# Side-chain swaps in a nanobody against a CRM domain-containing protein

The target is a CRM domain-containing protein from Bacilli: MNLTGKQKRFLRSKAHHLNPIFQIGKNGLNKEVIVQINEALEKRELIKVGLLQNTDEVAQDVADALEKEIGCNAVQVIGRVIVLFKKSNQEKYQRISTEIPRAK

The starting binder is a nanobody, numbered sequentially along its chain: QVQLVESGGGLVQPRGSLRLSCAASGFTLSRYHVSWYRQAPGKEREMVSTIYKGVKLENYSDSVKGRFTISRDNAKNTVYLHMNSLKPEDTAVYYCNADRGSENPWGQGTQVTVSS

Modelled complex:
Amino acid sequence: MNLTGKQKRFLRSKAHHLNPIFQIGKNGLNKEVIVQINEALEKRELIKVGLLQNTDEVAQDVADALEKEIGCNAVQVIGRVIVLFKKSNQEKYQRISTEIPRAK
Amino acid sequence: QVQLVESGGGLVQPRGSLRLSCAASGFTLSRYHVSWYRQAPGKEREMVSTIYKGVKLENYSDSVKGRFTISRDNAKNTVYLHMNSLKPEDTAVYYCNADRGSENPWGQGTQVTVSS
């Protein structure tokens, strides 16, 4: 999914005060964590995921795998924190996606 | 020149096994997600399996889970699809593709035929 630079800046601003709700540890990214991340994205649309210091996997590679597996957008990767966005399939959860600035 | 070449297909009996190869030249395959797809006559091309760059994660379609295994050998710049317990429904041309964005050419594929 192609987000514009303006849309990404909006999402980063919305995410600024969020705390990570998932931590990826020594065992790395796995199917169970991916399912939980996708379920959280369905309800919240915008979340943070952190990598613990003992993780062998690189944050950008984790972000890329999440994008491909879930179909979400990794709108920010800084250090060990990844900001993810995915439009919910349920209208009642579509808060962040309805606030995104329109493409110019 | 950038190239992906599929090989290893053939005619096999039901419940048989095959190993397909996806060999890359002109680029380093381990820097990309690599997927196997298949296309049977009259059907759309469907994803079979993906191996992800940089993480220890693989994905399989429901139709092949438990029967197929994707793997890679970075020294040979090659990704494999190990197919076991083959069924007539697995008959198709199999393609590999590296997720290089707009540089995602399809090769000719390799034919797998499972006799009944």
């Amino acid at each position: 999914m192609n987000l514009t630079g303006k849309q990404k800046r909006f999402l980063r601003s919305k995410a600024h005060h969020l705390n990570p709700i998932f931590q990826i540890g020594k065992n790395g990214l796995n199917k169970e964590v991916i399912v939980q991340i996708n379920e959280a994205l369905e309800k919240r649309e915008l979340i943070k995921v952190g990598l613990l210091q003992n993780t062998d996997e690189v944050a950008q590679d984790v972000a890329d795998a999440l994008e491909k597996e879930i179909g979400c957008n990794a709108v920010q990767v800084i250090g060990r924190v990844i900001v993810l966005f995915k439009k919910s399939n349920q209208e009642k959860y579509q808060r962040i996606s309805t606030e995104i600035p329109r493409a110019k | 020149q950038v190239q992906l070449v599929e090989s290893g297909g053939g005619l096999v009996q039901p419940r048989g096994s095959l190993r397909l190869s996806c060999a890359a030249s002109g680029f380093t395959l381990s820097r990309y997600h690599v997927s196997w797809y298949r296309q049977a006559p009259g059907k759309e091309r469907e994803m079979v399996s993906t191996i992800y760059k940089g993480v220890k994660l693989e994905n399989y379609s429901d139709s092949v889970k438990g029967r197929f295994t994707i793997s890679r050998d970075n020294a040979k710049n090659t990704v494999y699809l190990h197919m076991n317990s083959l069924k007539p429904e697995d008959t198709a041309v199999y393609y590999c593709n590296a997720d290089r964005g707009s540089e995602n050419p399809w090769g000719q594929g390799t034919q797998v035929t499972v006799s009944s």

All structures and binding effects described here are computed predictions rather than measurements.

## K53A, G54S and K56E

Model output for K53A, G54S and K56E shows greatly impaired binding, so the baseline stays. The mutant has no reliable pose. In the binder's CDR2 loop, K53 forms salt bridges with target D61 and D64, while the K56 backbone hydrogen-bonds to target E57. Removing positive charge and adding negative charge probably suits this acidic patch poorly.

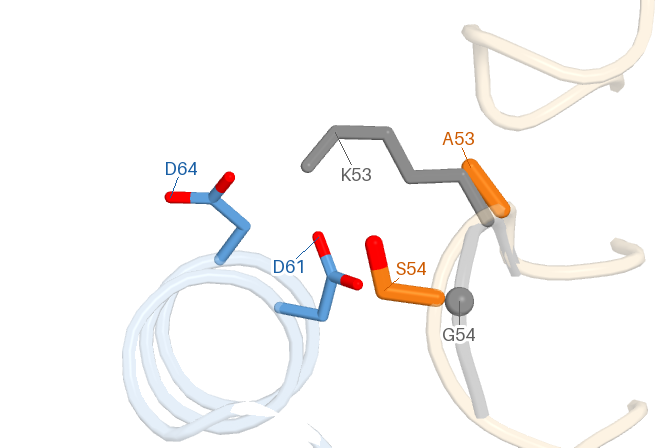
G54S and K53A (old side chains gray, new orange) are laid onto the earlier pose beside target D61 and D64 (blue). Throughout, dashed lines are the polar contacts of just the one model drawn; the text follows the consensus of the predictions, so the two can differ.

## Y52H and L57Y

The binder is changed by Y52H and L57Y, and a large enhancement is predicted. This mutant becomes the baseline. Histidine preserves tyrosine's packing against target A65, K68 and E69 and its hydrogen bond to E69. Binder L57 reaches only target N30 and I34, whereas the larger Y57 adds L29, K31 and E69. Broader coverage plausibly explains the gain, though neither swap is tested alone.

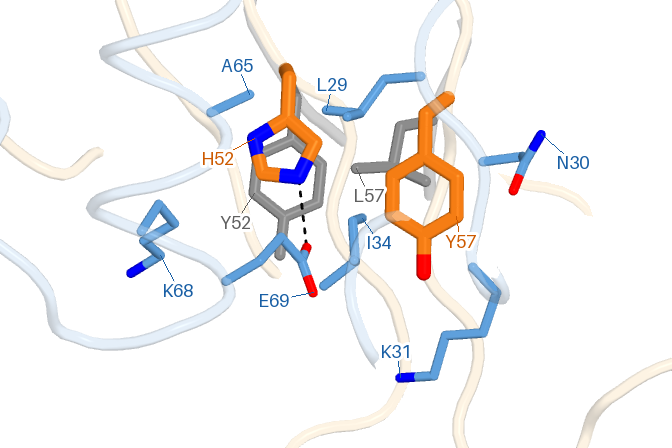
L57Y and Y52H are shown with target L29, N30, K31, I34, A65, K68 and E69.

## H33S and V55W

What H33S and V55W produce is much weaker predicted binding, and both are discarded. No dependable pose emerges. In the baseline, CDR1 residue H33 rests on target D64 and K68 and hydrogen-bonds to the D64 backbone, which serine may be too short to reach. Tryptophan may overfill binder V55's space against target E57, D61 and V62.

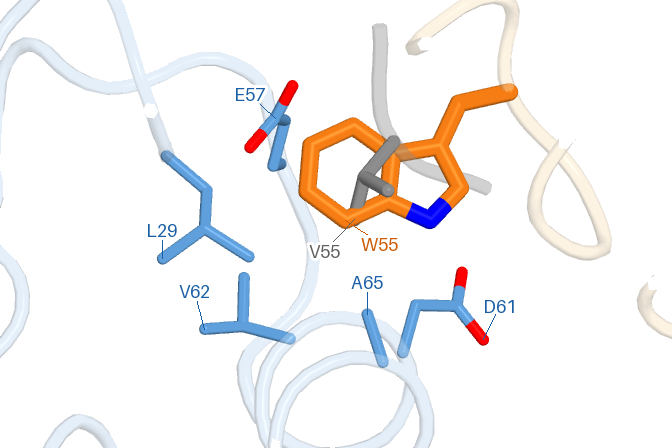
V55W is overlaid on the earlier pose near target L29, E57, D61, V62 and A65.

## H52Y and E103F

With H52Y and E103F, the binder is likely tighter than the baseline in the model, and replaces it. The restored tyrosine meets the same target residues as histidine, and CDR3 position 103 makes no lasting contact before or after. Binder D99 gains packing against target K68, while binder Y57 and N59 lose theirs against target E69. These shifts do not clearly explain the gain.

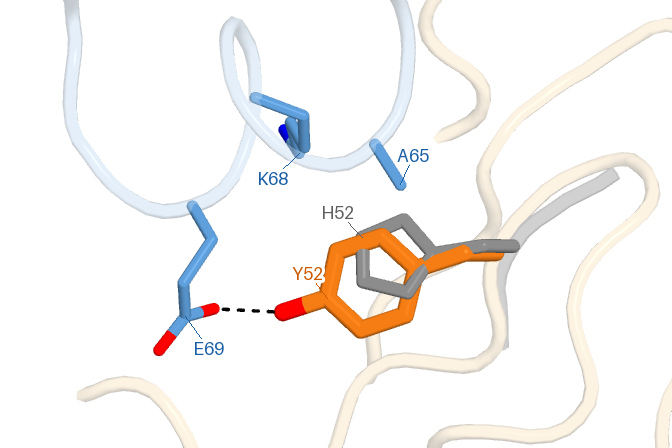
H52Y is shown with target A65, K68 and E69.

## G54F and V55P

In the computational screen, G54F and V55P weaken binding sharply and are dropped. The model cannot place this mutant with confidence. Binder G54 only grazes target E57 and D61, but glycine allows backbone angles that other residues disfavor. Replacing it, with a rigid proline next door, may distort the loop.

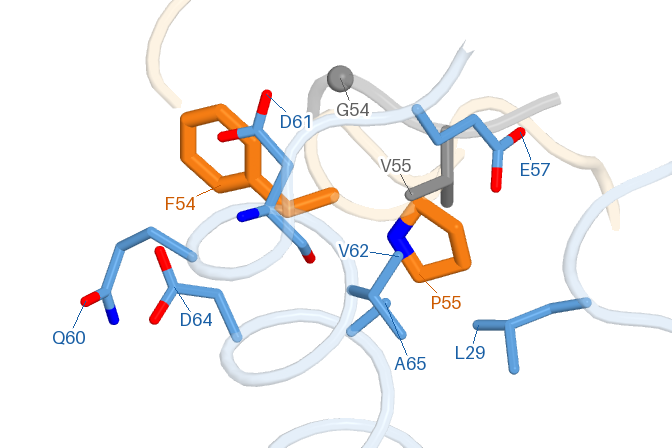
G54F and V55P are laid onto the earlier pose near target E57, D61, V62 and A65.

## Y52H and V55I

Model output for Y52H and V55I shows essentially unaltered binding, so the baseline stands. Histidine again reproduces tyrosine's contacts, and isoleucine, branched like valine, keeps the packing against target E57, D61, V62 and A65. Binder Y57 and N59 regain packing against target E69 without evident benefit.

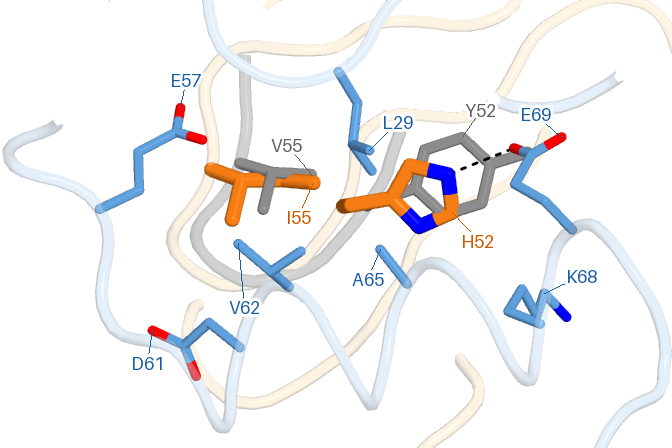
V55I and Y52H are shown with target E57, D61, V62, A65, K68 and E69.

## G54R and K56Y

The swaps G54R and K56Y bring severe predicted impairment and are not kept. The pose becomes uncertain. Arginine might seem to suit target E57 and D61, but it costs the binder its flexible glycine, while tyrosine removes a positive charge nearby.

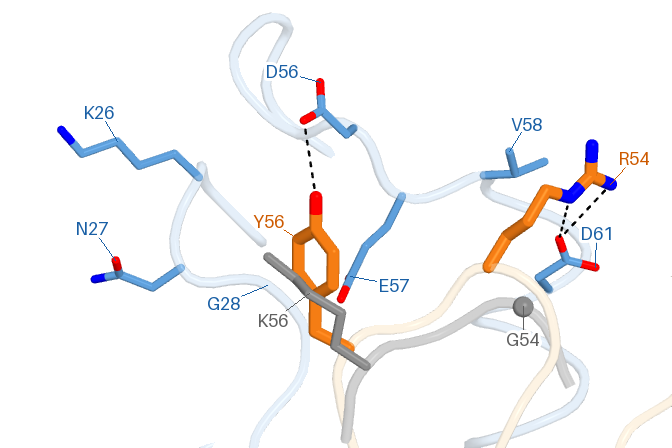
K56Y and G54R are shown with target K26, N27, E57 and D61.

## H33T and G54K

H33T and G54K produce much weaker predicted binding, leaving the baseline in place. Binder T33 still meets target K68 but loses histidine's packing and hydrogen bond at target D64. Binder K54 merely brushes target E57 and D61, forming no salt bridge. Gains elsewhere, including a hydrogen bond from binder Y57 to target E69, apparently cannot compensate.

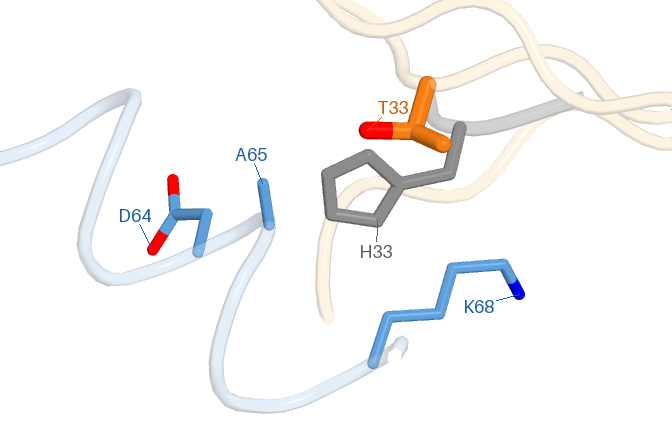
H33T is shown with target D64, A65 and K68.

## Y52R and D99P

With Y52R and D99P, the modelled binder is far looser than the baseline, which stays. No convincing pose remains. Proline removes the salt bridge from binder D99, in CDR3, to target K68, and arginine at binder position 52 may repel that same lysine.

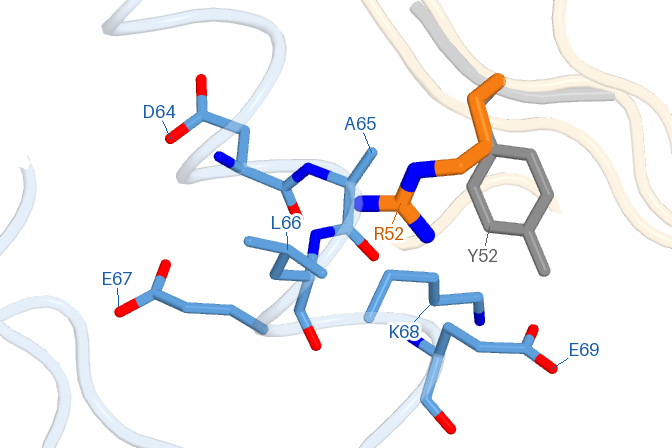
Y52R is overlaid on the earlier pose near target A65, K68 and E69.

## Y52D and N59T

The screen predicts that Y52D and N59T greatly weaken binding, and neither is retained. The mutant lacks a trustworthy pose. Aspartate replaces a packing ring with a negative charge near target E69. Threonine may not reproduce binder N59's hydrogen bonds to target K31 and E69.

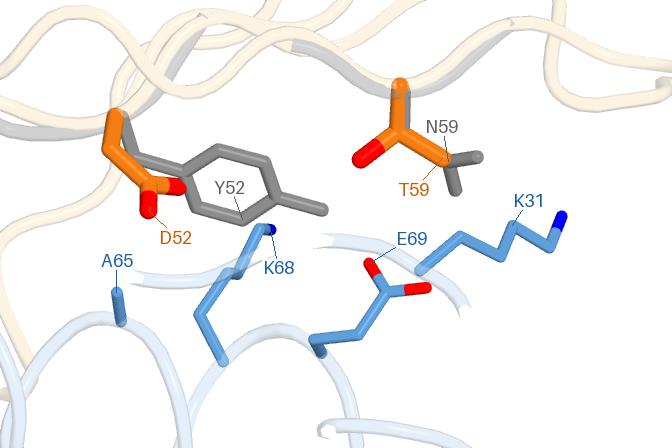
Y52D and N59T are laid onto the earlier pose beside target K31, A65, K68 and E69.

## G54P and D99E

Model output for G54P and D99E shows heavily impaired binding, and the baseline holds. Glutamate keeps the charge that pairs with target K68, yet no reliable pose results. Its extra length may matter, but proline's constraint on the CDR2 backbone seems the likelier cause.

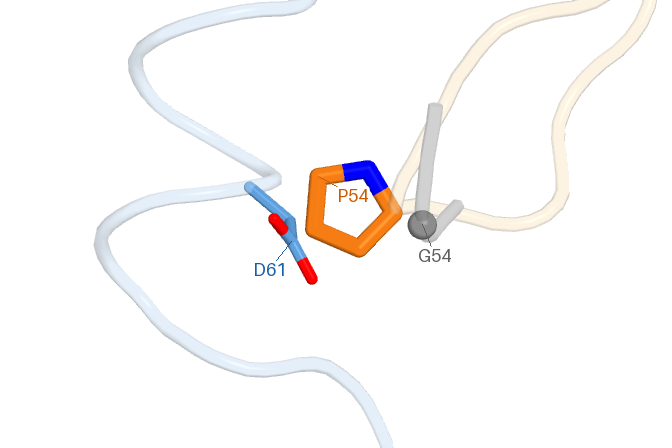
G54P is overlaid on the earlier pose near target D61.

## H33F and Y52F

The binder is changed by H33F and Y52F, with a large predicted impairment, so both are dropped. The new rings still pack against the target's helix, but binder position 33 loses its hydrogen bond to the target D64 backbone, and position 52 its bond to target E69. This suggests that ring packing alone is insufficient.

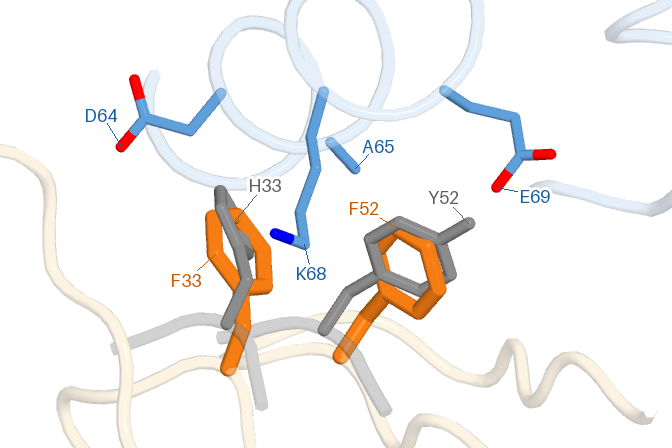
Y52F and H33F are shown with target D64, A65, K68 and E69.

## N59H and D99Q

What N59H and D99Q produce is weaker predicted binding, and the baseline remains. Binder H59 hydrogen-bonds to target E69 but no longer to K31. Neutral Q99 reduces the salt bridge with target K68 to a hydrogen bond, and binder K53 loses its bridge to target D64. Poorer polar pairing probably accounts for the decline.

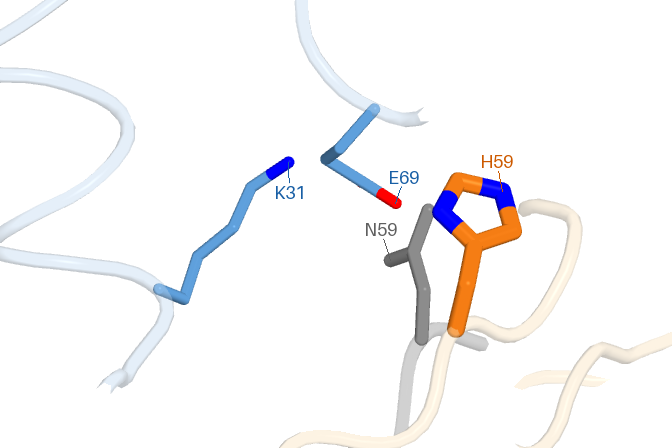
N59H is shown with target K31 and E69.

## Y52H, V55I and E58I

With Y52H, V55I and E58I, the binder is predicted to be tighter, and all three swaps enter the baseline. The first two were neutral together, which points to E58I, although binder position 58 makes no lasting target contact. Nearby, binder K56 gains a salt bridge with target E57, packing against target N27 and a hydrogen bond to the target K26 backbone. Removing the glutamate may free this lysine to face the target.

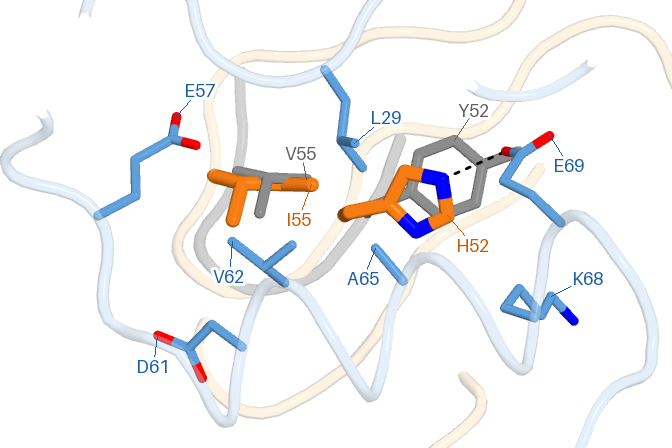
V55I and Y52H are shown with target L29, E57, D61, V62, A65, K68 and E69.

## S35R and T50S

In the screen, S35R and T50S weaken predicted binding greatly and are discarded. The pose is no longer dependable. Binder S35 and T50 only skim target K68 and E69, respectively, so little direct contact is at stake. A bulky, positive arginine may crowd or repel that lysine.

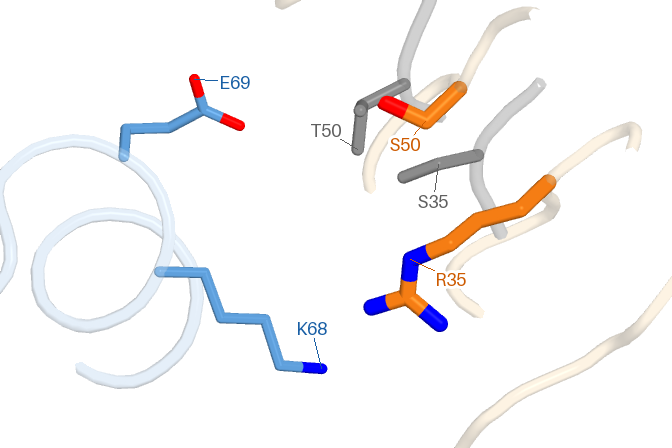
S35R and T50S are shown with target K68 and E69.

## Y57W and N59Y

Model output for Y57W and N59Y shows strongly impaired binding, so the baseline stays. Tryptophan covers the same target residues as binder Y57, but binder Y59 loses the hydrogen bonds to target K31 and E69. Binder K56 also loses its salt bridge with target E57. The missing polar contacts probably matter more than the added aromatic surface.

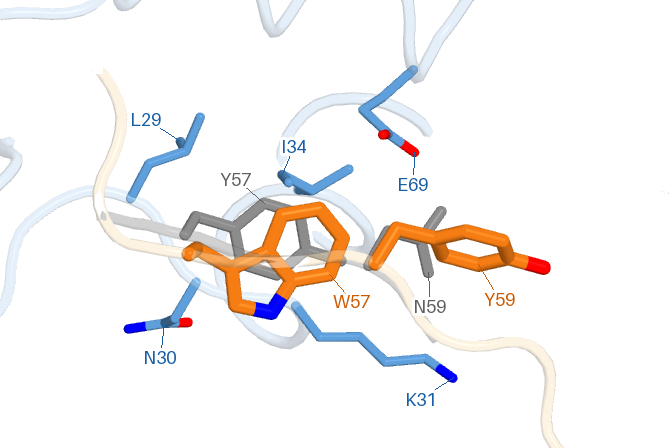
Y57W and N59Y are shown with target L29, N30, K31, I34 and E69.

## G54N and I55A

The swaps G54N and I55A bring a large predicted impairment and are not adopted. No reliable placement is found. Asparagine often substitutes for glycine in turns, but here it accompanies an alanine probably too small to fill binder I55's space against target V62 and A65.

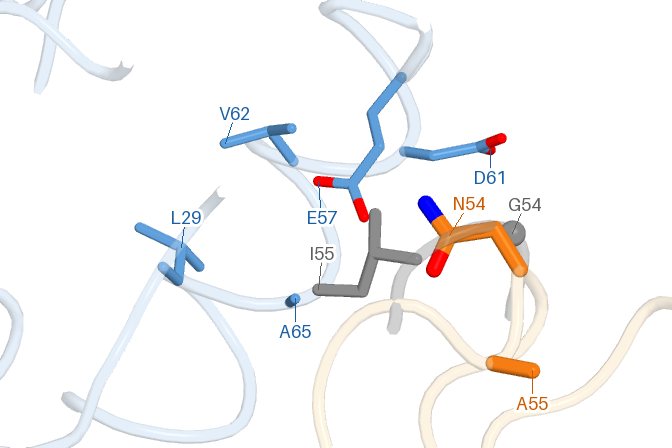
I55A and G54N are laid onto the earlier pose near target E57, D61, V62 and A65.

## H52M and G54H

H52M and G54H produce far weaker predicted binding, and the baseline is kept. The pose is uncertain. Methionine cannot supply binder H52's hydrogen bond to target E69, and losing the glycine may again strain the loop.

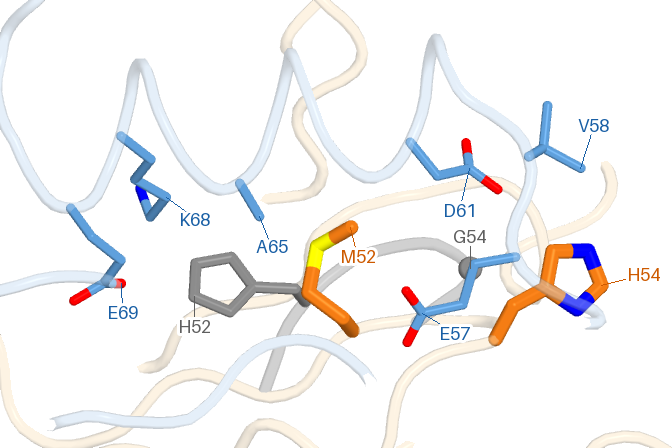
H52M and G54H are shown with target E57, D61, A65, K68 and E69.

## I55L, K56S and Y57L

With I55L, K56S and Y57L, the modelled binder is much looser than the baseline, so none is kept. No credible pose survives. Serine cannot form binder K56's salt bridge with target E57, while the leucines alter the branching at binder position 55 and remove the broad ring at 57. Their separate costs are unknown.

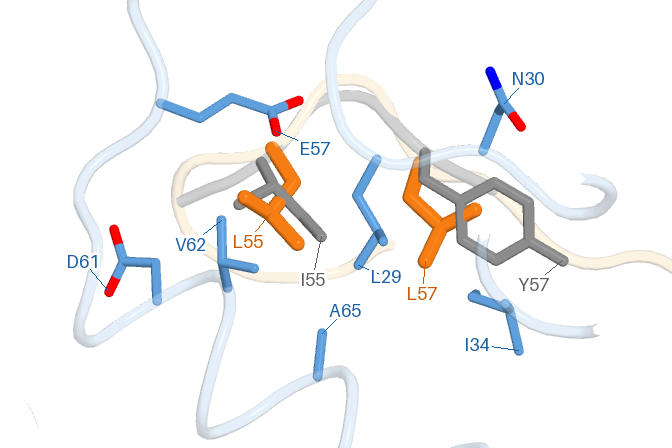
Y57L and I55L are shown with target L29, N30, I34, E57, D61, V62 and A65.

## What the predictions favor

The best design carries Y52H, V55I, L57Y, E58I and E103F, and has a confidently modelled interface and far better predicted binding than the start: QVQLVESGGGLVQPRGSLRLSCAASGFTLSRYHVSWYRQAPGKEREMVSTIHKGIKYINYSDSVKGRFTISRDNAKNTVYLHMNSLKPEDTAVYYCNADRGSFNPWGQGTQVTVSS

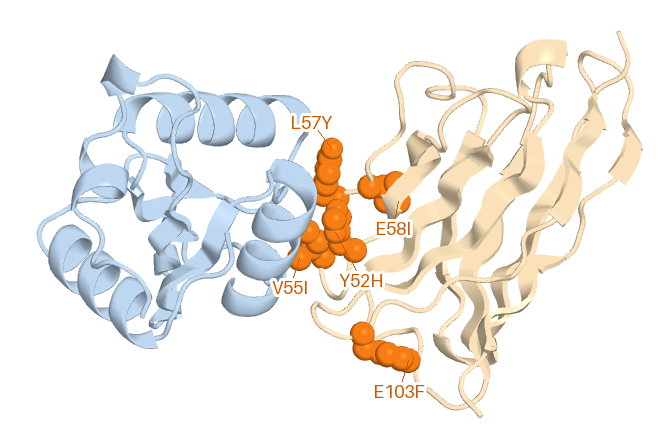
The final complex shows the target in pale blue, the binder in pale orange and side chains differing from the start as orange spheres.

CDR2 carries most of the interface. The predictions favor histidine or tyrosine at binder position 52, packing on the target's helix and hydrogen-bonding to E69. They favor valine or isoleucine at 55, against target V62 and A65, and tyrosine at 57, spanning target L29 to I34.

Around this core, charges complement the target: binder K53 pairs with target D61 and D64, binder K56 with target E57, and binder D99 with target K68. Binder H33 rests on target D64, and binder N59 links target K31 and E69. Isoleucine is favored over glutamate at binder position 58, apparently indirectly.

The predictions discourage removing these salt bridges and hydrogen bonds, enlarging binder position 35, or greatly resizing position 55. Every mutant lacking binder G54 fares far worse, so that glycine is best kept. Because the swaps come in combinations, these preferences remain inferences.